# Fitting an antibody to a bacterial histidine kinase

The chemical problem at this site on a bacterial histidine kinase is one of mixed character. Acidic side chains, arginines, hydrophobic groups and exposed loop backbone share one surface, and a binder must repay the cost of stripping water from each polar group it covers. All structures here are computed, and every effect on binding is a judgement from a model, with no measurement behind it.

Target sequence: MTLVRDVMTPGPRCVDEHKTLVEAAQLLESLDVGALPIRGDDNRLIGMLTDRDIVVKCLARGGDPATTRAGELAEGVPVTVGADDDVFAVLETMKRHKVRRVPIVEGHDLVGIVSQADIAVALAPQLAGETVAEISE

Starting antibody Fv: VH: EVQLQQSGPELVKPGASVKMSCKASGYIFLKANMNWVKQSHGKSLEWIGRIKPLDDKTFYNQKFKGKATLTVDKSSRTAHMELRSLTSADSALYFCVRSEPYSDSGSPYWGQGTTVTVSS VL: DILLTQSPAILSVSPGERVSFSCRASQSISDGLHWYQQRTNGSPRLVIKYATTLESGIPSRFSGSGSGTDFTLSINSVESEDIADYYCQQSFTRVQTFGGGTKLEIK

Co-folded model of the target and the binder:
């Protein structure tokens, strides 16, 4: 069994919920990523912010990214997976919620992030291992 | 444990090219980014660029476009930097630096450096 | 490109003294400022990330402060092992830049 903590990117930079969408966009650009976790008060994860969210949930609705805060785009209960879960739980979560990235938690604390690429890289050795076992029989 | 082992010192003539290597171990090569930094005589540090081993995407400091070329060999977990049209201004210590995709300063690891000396 | 200006060029202090390193950015970089230590013949080592966060494994005598354009690294009781060059570096923009460095000498 491969744990999520073994394949995740630990310690991701977060967007503070009180930061403007302009500030969030600057962070997305400097890190060259399409999504970042949104952190609320007490270091709690409250959602994910994507570059698409800025376009669809702010610009397209006539909003002003210079005054809209990242936390305003957080909707519902955040989609997460635990660090001690089986890595396949992330794949299931990505399929079910149609997301390309999943924040990883211990309790309410954000501890990592997993992308589709991380899953592809992590599963390739397991698939190869199964093939070798079949040949050896 | 993360290790970045860089290739040895290079003594080269003006106008030539040099290609140096950075062998990575102790982490999943495809999950992290590789940066290169120049340290000139007199302590000056300059970021050269970054390559993403997963898809070979590169981002260069404009000052080094046309001078430096970053590549990776995924099978050997090795990053390379080639410097072309060398002049005495290119004499420096060059570091490879591993960084995480979601934090440029989260747990970065630096190689030991490769010295390039350009002389007639 | 964002210019980072470090001052002074050299700090010369006695063991046990408090010392502060200054880094000034040419424009606001929020908290996107990091501090590195480089000992003679060594590679740079991250000391403080995001202006104020102490990197794991770094002694608690190191601290960082500042936001926007003015940043400070402090050592509250300098030890002989702290002899090194210290650099600030910004990651606020995709093109990263470094300060010119401050050399710490101990007498």
């Amino acid at each position: 069994m491969t744990l999520v903590r073994d394949v995740m990117t630990p310690g991701p930079r977060c967007v503070d919920e009180h930061k403007t969408l302009v500030e969030a966009a600057q962070l997305l650009e400097s890190l060259d990523v399409g999504a970042l976790p949104i952190r609320g008060d007490d270091n709690r994860l409250i959602g994910m912010l994507t570059d698409r969210d800025i376009v669809v949930k702010c610009l397209a609705r006539g909003g002003d990214p210079a005054t809209t805060r990242a936390g305003e785009l957080a909707e519902g209960v955040p989609v997460t997976v635990g660090a001690d879960d089986d890595v396949f739980a992330v794949l299931e979560t990505m399929k079910r919620h149609k997301v390309r990235r999943v924040p990883i938690v211990e309790g309410h604390d954000l501890v990592g992030i997993v992308s589709q690429a991380d899953i592809a890289v992590a599963l390739a050795p397991q698939l190869a291992g199964e093939t070798v076992a079949e040949i050896s029989e | 444990e993360v290790q970045l082992q860089q290739s040895g010192p290079e003594l080269v003539k003006p106008g030539a090219s040099v290609k140096m290597s950075c062998k990575a171990s102790g982490y999943i090569f495809l999950k992290a980014n590789m940066n290169w930094v120049k340290q000139s005589h007199g302590k000056s540090l300059e970021w050269i660029g970054r390559i993403k081993p997963l898809d070979d995407k590169t981002f260069y400091n404009q000052k080094f476009k046309g001078k430096a070329t970053l590549t990776v060999d995924k099978s050997s977990r090795t990053a390379h930097m080639e410097l072309r049209s060398l002049t005495s201004a290119d004499s420096a210590l060059y570091f490879c630096v591993r960084s995480e995709p979601y934090s440029d300063s989260g747990s970065p690891y630096w190689g030991q450096g490769t010295t390039v000396t350009v002389s007639s | 490109d964002i210019l980072l200006t470090q001052s002074p060029a050299i700090l010369s202090v006695s063991p046990g003294e408090r010392v502060s390193f200054s880094c000034r950015a040419s424009q606001s970089i929020s908290d996107g400022l990091h501090w590195y230590q480089q000992r003679t013949n060594g590679s740079p080592r991250l000391v403080i990330k995001y202006a104020t966060t102490l990197e794991s494994g770094i002694p608690s005598r190191f601290s960082g402060s500042g936001s926007g354009t003015d940043f400070t690294l402090s050592i509250n009781s300098v030890e002989s092992e702290d002899i090194a060059d210290y650099y600030c570096q910004q990651s606020f923009t995709r093109v990263q830049t470094f300060g010119g460095g401050t050399k710490l000498e101990i007498k």

HC and LC mark residues of the antibody's heavy and light chains, and residues without a prefix belong to the target. Numbering runs sequentially along each chain, without an antibody numbering scheme. Each candidate is built on, and compared with, the best design so far, called the current lead.

## The heavy-chain edge and the light-chain face

The first candidate carries HC Asp55→Lys in CDR-H2, where the aspartate makes no steady contact with the target. Predicted binding is improved, and this becomes the current lead. The lysine packs against Glu137, while HC Tyr102 loses contact with Leu36. No salt bridge appears, but a positive charge probably suits this acidic neighbor better than a negative one.

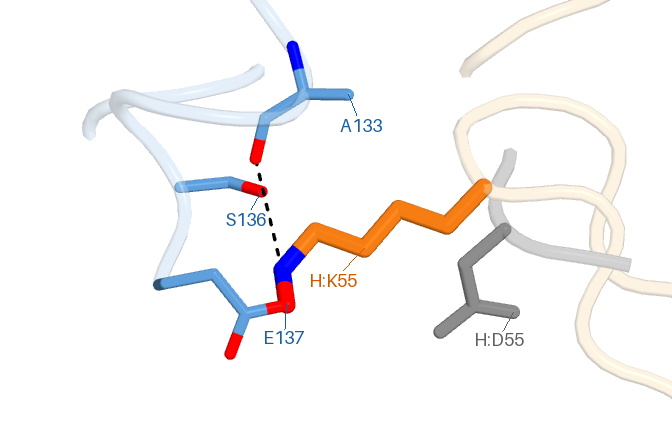
HC Asp55→Lys near Ala133, Ser136 and Glu137, with the old side chain in gray, the new one in orange and target residues in blue. These views use one predicted model apiece and draw its polar contacts as dashes; the text goes by what most predictions agree on, which may be fewer bonds.

Next comes LC Tyr50→His + LC Ser91→Gly + LC Arg94→Gly. The tyrosine lies against Arg13, the serine grazes Ser30, and the arginine forms a salt bridge with Glu29. Predicted affinity decreases, so the lead stays. LC His50 and LC Gly91 find no steady partner, and LC Gly94 only brushes Ser30. Contacts are apparently surrendered without replacement, although the blame cannot be divided among the mutations.

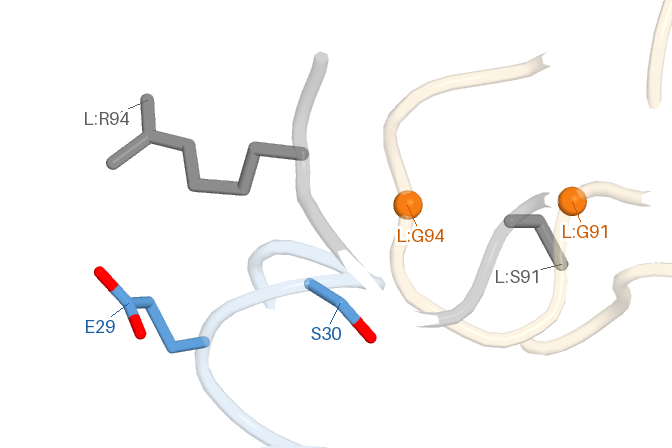
LC Arg94→Gly and LC Ser91→Gly, shown with Glu29 and Ser30.

## CDR-H3 and the loop around Arg13

HC Tyr102→Leu alters a well-connected residue. The tyrosine packs against Thr9, Pro12, Val33 and Ile113, hydrogen-bonds to Arg101, and pairs its backbone with that of Arg13. Predicted binding is essentially unchanged, and the mutation is not kept. Leucine preserves the backbone bond and touches Leu31 and Val33. Nearby contacts rearrange, with HC Ser103 now bonding to the Pro10 backbone. The ring seems dispensable, perhaps because the backbone pairing survives and new contacts compensate.

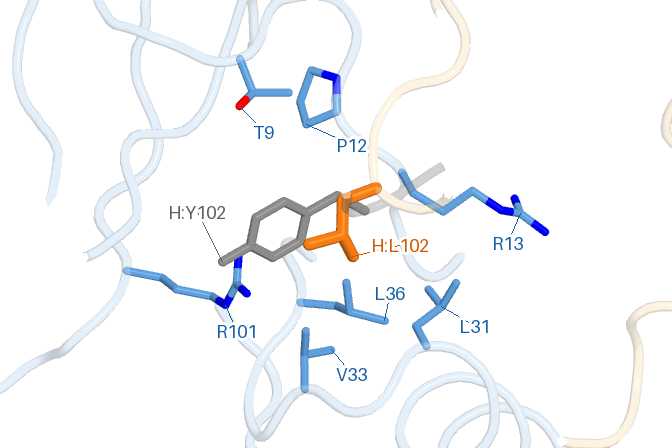
HC Tyr102→Leu among Thr9, Pro12, Arg13, Leu31, Val33 and Arg101.

HC Tyr102→Phe + LC Tyr50→Ile + LC Phe92→Val removes that same tyrosine's hydroxyl, along with the ring lying on Arg13 and another that lightly touches Gln26 and Ser30. The modelled interaction is about as strong as before, and the lead is retained. HC Phe102 keeps the packing and backbone bond, and rests against Arg101 without a hydrogen bond. LC Ile50 still covers Arg13, LC Val92 meets Gln26, and LC Ser30 gains hydrogen bonds to Lys19 and Glu23. The nonpolar replacements seem adequate together, though gains could mask losses.

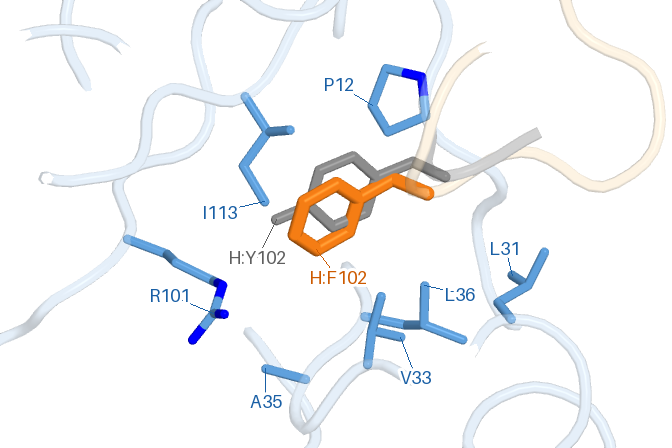
HC Tyr102→Phe with Pro12, Val33, Arg101 and Ile113 among its neighbors.

In HC Tyr102→Glu + HC Asp104→Ile + LC Arg94→Ile, the tyrosine is changed alongside an aspartate that rests on Leu31 and the arginine paired with Glu29. Predicted affinity increases, and all three mutations enter the current lead. HC Glu102 keeps the Arg13 backbone bond and Val33 contact while forming a salt bridge with Arg101. HC Ile104 packs on Gly11 and bonds with it backbone to backbone, and LC Ile94 lies against Glu29 and Ser30. HC Ser103 also bonds to the Pro10 backbone, and HC Lys31 pairs with Asp118. Better charge matching and closer backbone pairing are plausible causes, but no mutation is tested alone.

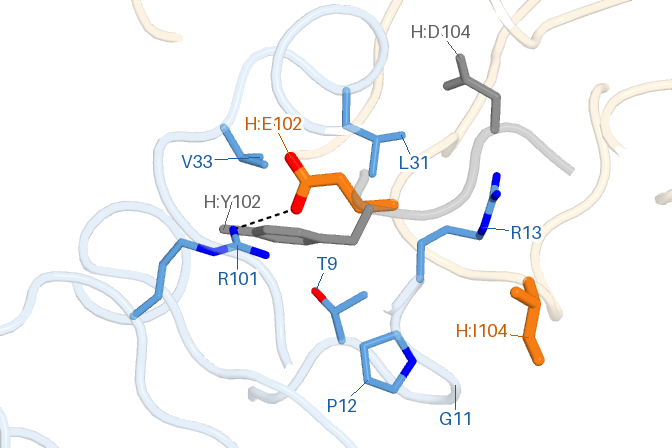
HC Tyr102→Glu and HC Asp104→Ile beside Gly11, Arg13, Leu31, Val33 and Arg101.

HC Ile104→Pro + LC Ile94→Arg then replaces both isoleucines, one bonded to Gly11 and the other covering Glu29 and Ser30. Predicted binding is much weaker, and the candidate is dropped. LC Arg94 recovers its salt bridge with Glu29, but the proline only skims Gly11 and the backbone bond disappears. Proline lacks an amide hydrogen and restricts loop shape, making it the likelier cause.

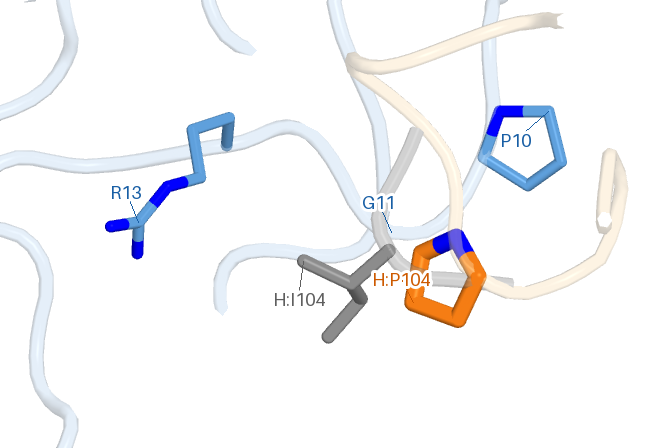
HC Ile104→Pro next to Pro10, Gly11 and Arg13.

## CDR-L3 and the neighboring heavy-chain loops

LC Ser91→Asp changes a residue that has only a glancing contact with Ser30. The modelled interaction gets stronger, and the mutation is carried forward. The aspartate touches the target just as lightly, so local contacts do not explain the gain. Elsewhere, HC Leu54 reaches Val132, and HC Lys55 packs on Glu137 and bonds to its backbone, which may reflect a shift in how the antibody sits.

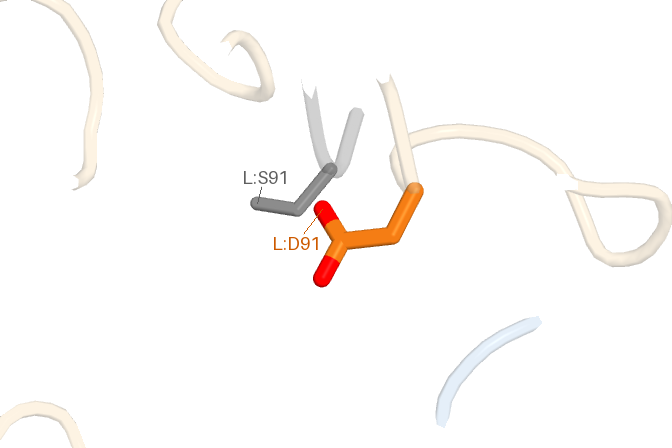
LC Ser91→Asp, with no target residue near enough to be drawn.

HC Ala32→Tyr + HC Glu102→Tyr replaces an alanine with no steady target contact and the glutamate that engages Arg13, Val33 and Arg101. Predicted binding is sharply reduced, so the lead stands. The model cannot place this antibody with confidence, leaving no contacts to interpret. Earlier leads accommodate HC Tyr102, so crowding by HC Tyr32 is a reasonable suspicion, though losing the salt bridge may also matter.

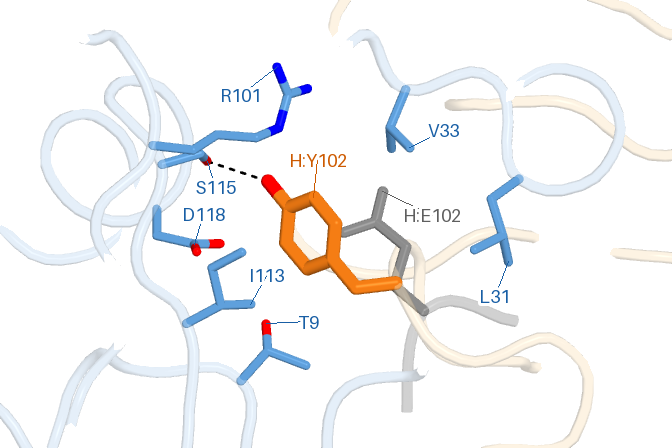
HC Glu102→Tyr, drawn with Thr9, Leu31, Val33, Arg101 and Ile113.

HC Ser103→Asp changes the residue that hydrogen-bonds to the Pro10 backbone. Predicted affinity decreases, and the serine stays. Aspartate makes only faint contact with Gly11 and Leu31, and the bond between HC Ile104 and Gly11 is lost too, even as HC Glu102 gains some packing. A carboxylate cannot donate a hydrogen bond as a hydroxyl can, which probably unsettles this stretch of loop.

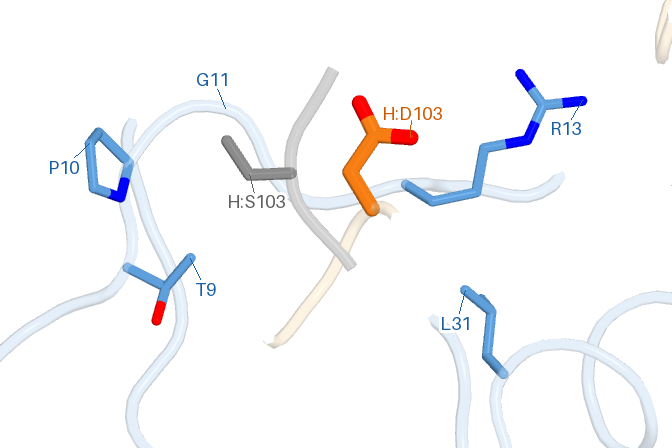
HC Ser103→Asp near Thr9, Pro10, Gly11, Arg13 and Leu31.

LC Phe92→Leu acts on a residue that now packs against Gln26 and hydrogen-bonds through its backbone to Ser30. Predicted binding is far weaker, and the mutation is discarded. Leucine keeps both contacts and adds Leu27, so the local picture offers no explanation. Farther away, HC Leu54 and HC Lys55 lose Val132 and Glu137, hinting at a change in seating. Valine was tolerated here in a different combination, so a ring is not always required.

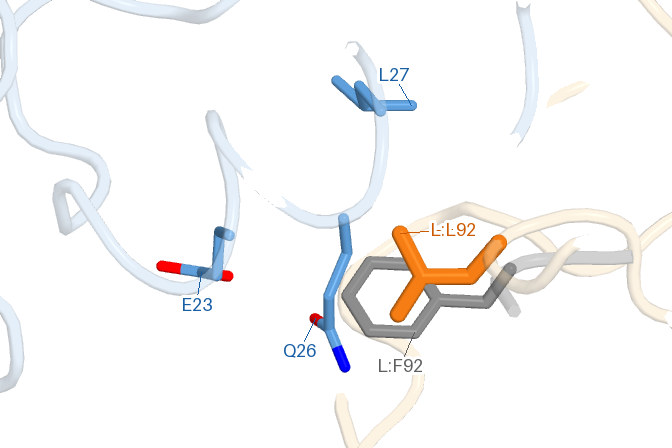
LC Phe92→Leu beside Glu23, Gln26 and Leu27.

HC Leu30→Arg + HC Ser103→Gly + HC Ile104→Val changes a leucine packed on Val121, the serine bonded to Pro10, and the isoleucine that bonds to Gly11 and now also touches Arg13. The modelled interaction gets much weaker, and none of these is kept. No reliable binding arrangement emerges. Charge against a hydrophobic patch, a more flexible loop and reduced packing could each contribute.

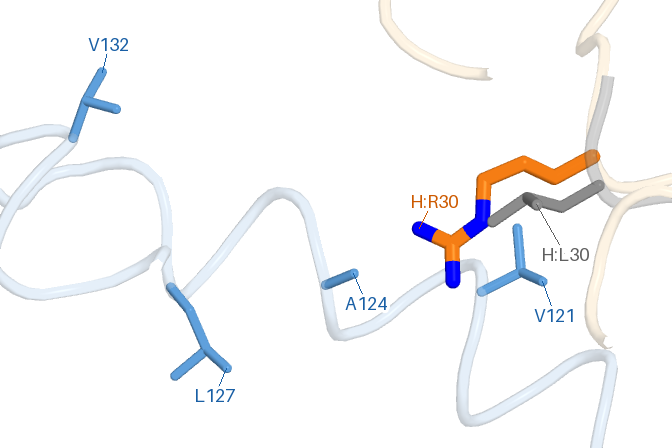
HC Leu30→Arg with Val121, Ala124, Leu127 and Val132.

## The acidic patch and the Gly11 backbone

HC Glu100→His + LC Thr93→Arg replaces a glutamate with no steady target partner and a threonine that just reaches Ser30. Predicted binding is stronger, making this the current lead. LC Arg93 packs on Gln26 and forms a salt bridge with Glu29, while HC His100 has no steady contact and HC Lys55 loses its bond to the Glu137 backbone. The arginine offers the clearest explanation, although removing a negative charge near an acidic surface could also help.

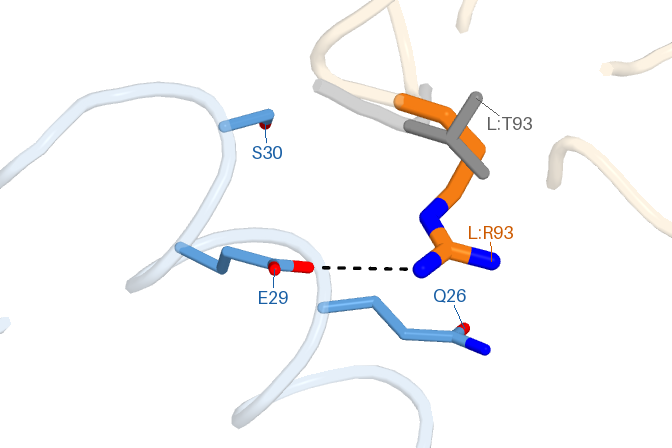
LC Thr93→Arg alongside Gln26, Glu29 and Ser30.

HC Lys57→Tyr + LC Arg93→His replaces two basic residues, the first paired with Asp32 and the second engaging Gln26 and Glu29. Predicted binding is reduced, and the lead keeps both. The tyrosine scarcely meets Asp32, and the histidine only grazes Ser30. HC Arg50 takes up a salt bridge with Asp32 but loses its bond to the Ser30 backbone, and HC Phe59 leaves Asp32. The lost charge pairs probably outweigh this compensation.

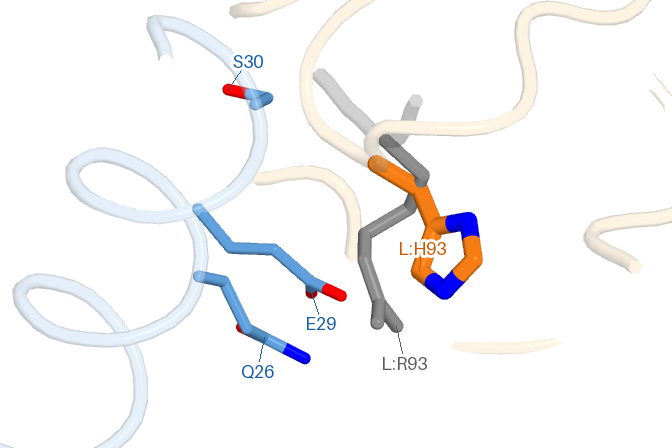
LC Arg93→His, shown with Gln26, Glu29 and Ser30.

HC Ile104→Pro + HC Ser105→Asp changes the isoleucine held against Gly11 and Arg13, plus a serine in light contact with Pro10 and Gly11. Predicted affinity decreases steeply, and the candidate is set aside. Both new residues make only marginal contact, the Gly11 backbone bond is gone, and LC Phe92 and LC Arg93 lose some of their contacts. Both candidates with HC Pro104 lose this bond and fare poorly, which implicates the proline without isolating it.

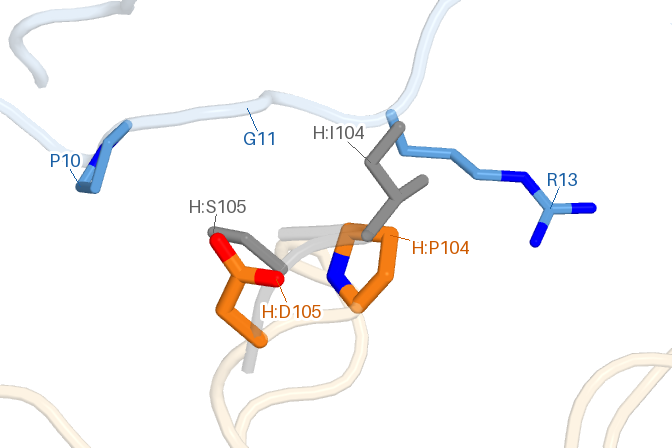
HC Ile104→Pro and HC Ser105→Asp near Pro10, Gly11 and Arg13.

## The assembled interface

The best design overall is the lead produced by HC Glu100→His + LC Thr93→Arg. It also carries HC Asp55→Lys + HC Tyr102→Glu + HC Asp104→Ile + LC Ser91→Asp + LC Arg94→Ile. Its predicted binding is far stronger than that of the starting antibody, and its interface is modelled with confidence.

Final sequence: VH: EVQLQQSGPELVKPGASVKMSCKASGYIFLKANMNWVKQSHGKSLEWIGRIKPLKDKTFYNQKFKGKATLTVDKSSRTAHMELRSLTSADSALYFCVRSHPESISGSPYWGQGTTVTVSS VL: DILLTQSPAILSVSPGERVSFSCRASQSISDGLHWYQQRTNGSPRLVIKYATTLESGIPSRFSGSGSGTDFTLSINSVESEDIADYYCQQDFRIVQTFGGGTKLEIK

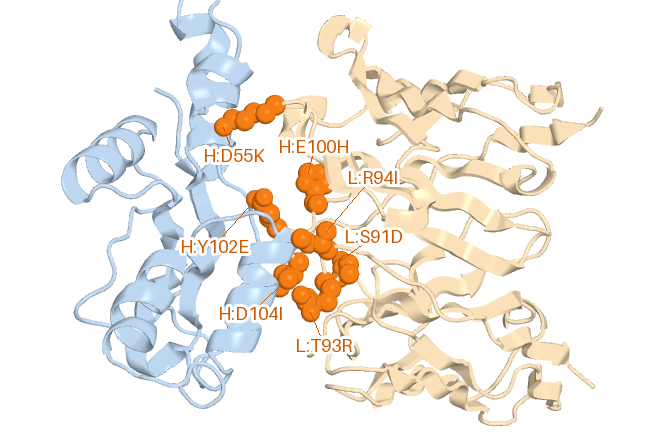
The whole final complex, with the target in pale blue, the antibody in pale orange and the side chains that differ from the start as orange spheres.

The predictions favor a CDR-H3 that follows the target backbone from Pro10 to Arg13. HC Glu102 supplies an acid for Arg101, although nonpolar residues can also occupy that position. HC Ser103 provides a small hydrogen-bond donor, and HC Ile104 combines packing with a backbone bond to Gly11. LC Asp31 and LC Tyr50 meet the Arg13 side chain.

Around this core, the models favor basic residues opposite the target's acids: HC Lys52 and HC Lys57 at Asp32, HC Lys31 at Asp118, and LC Arg93 at Glu29. Hydrophobic side chains complete the fit, with HC Leu30 and HC Leu54 on Val121, and LC Phe92 and LC Ile94 along the stretch from Glu23 to Ser30. HC Lys55 and LC Asp91 are each favored individually, despite having no firm contact in the final model.

The predictions argue against aspartate at HC 103 and leucine at LC 92. With less certainty, because these were tested in combinations, they also disfavor proline at HC 104, bulk at HC 32, charge at HC 30, and removal of the basic residues facing Glu29 and Asp32.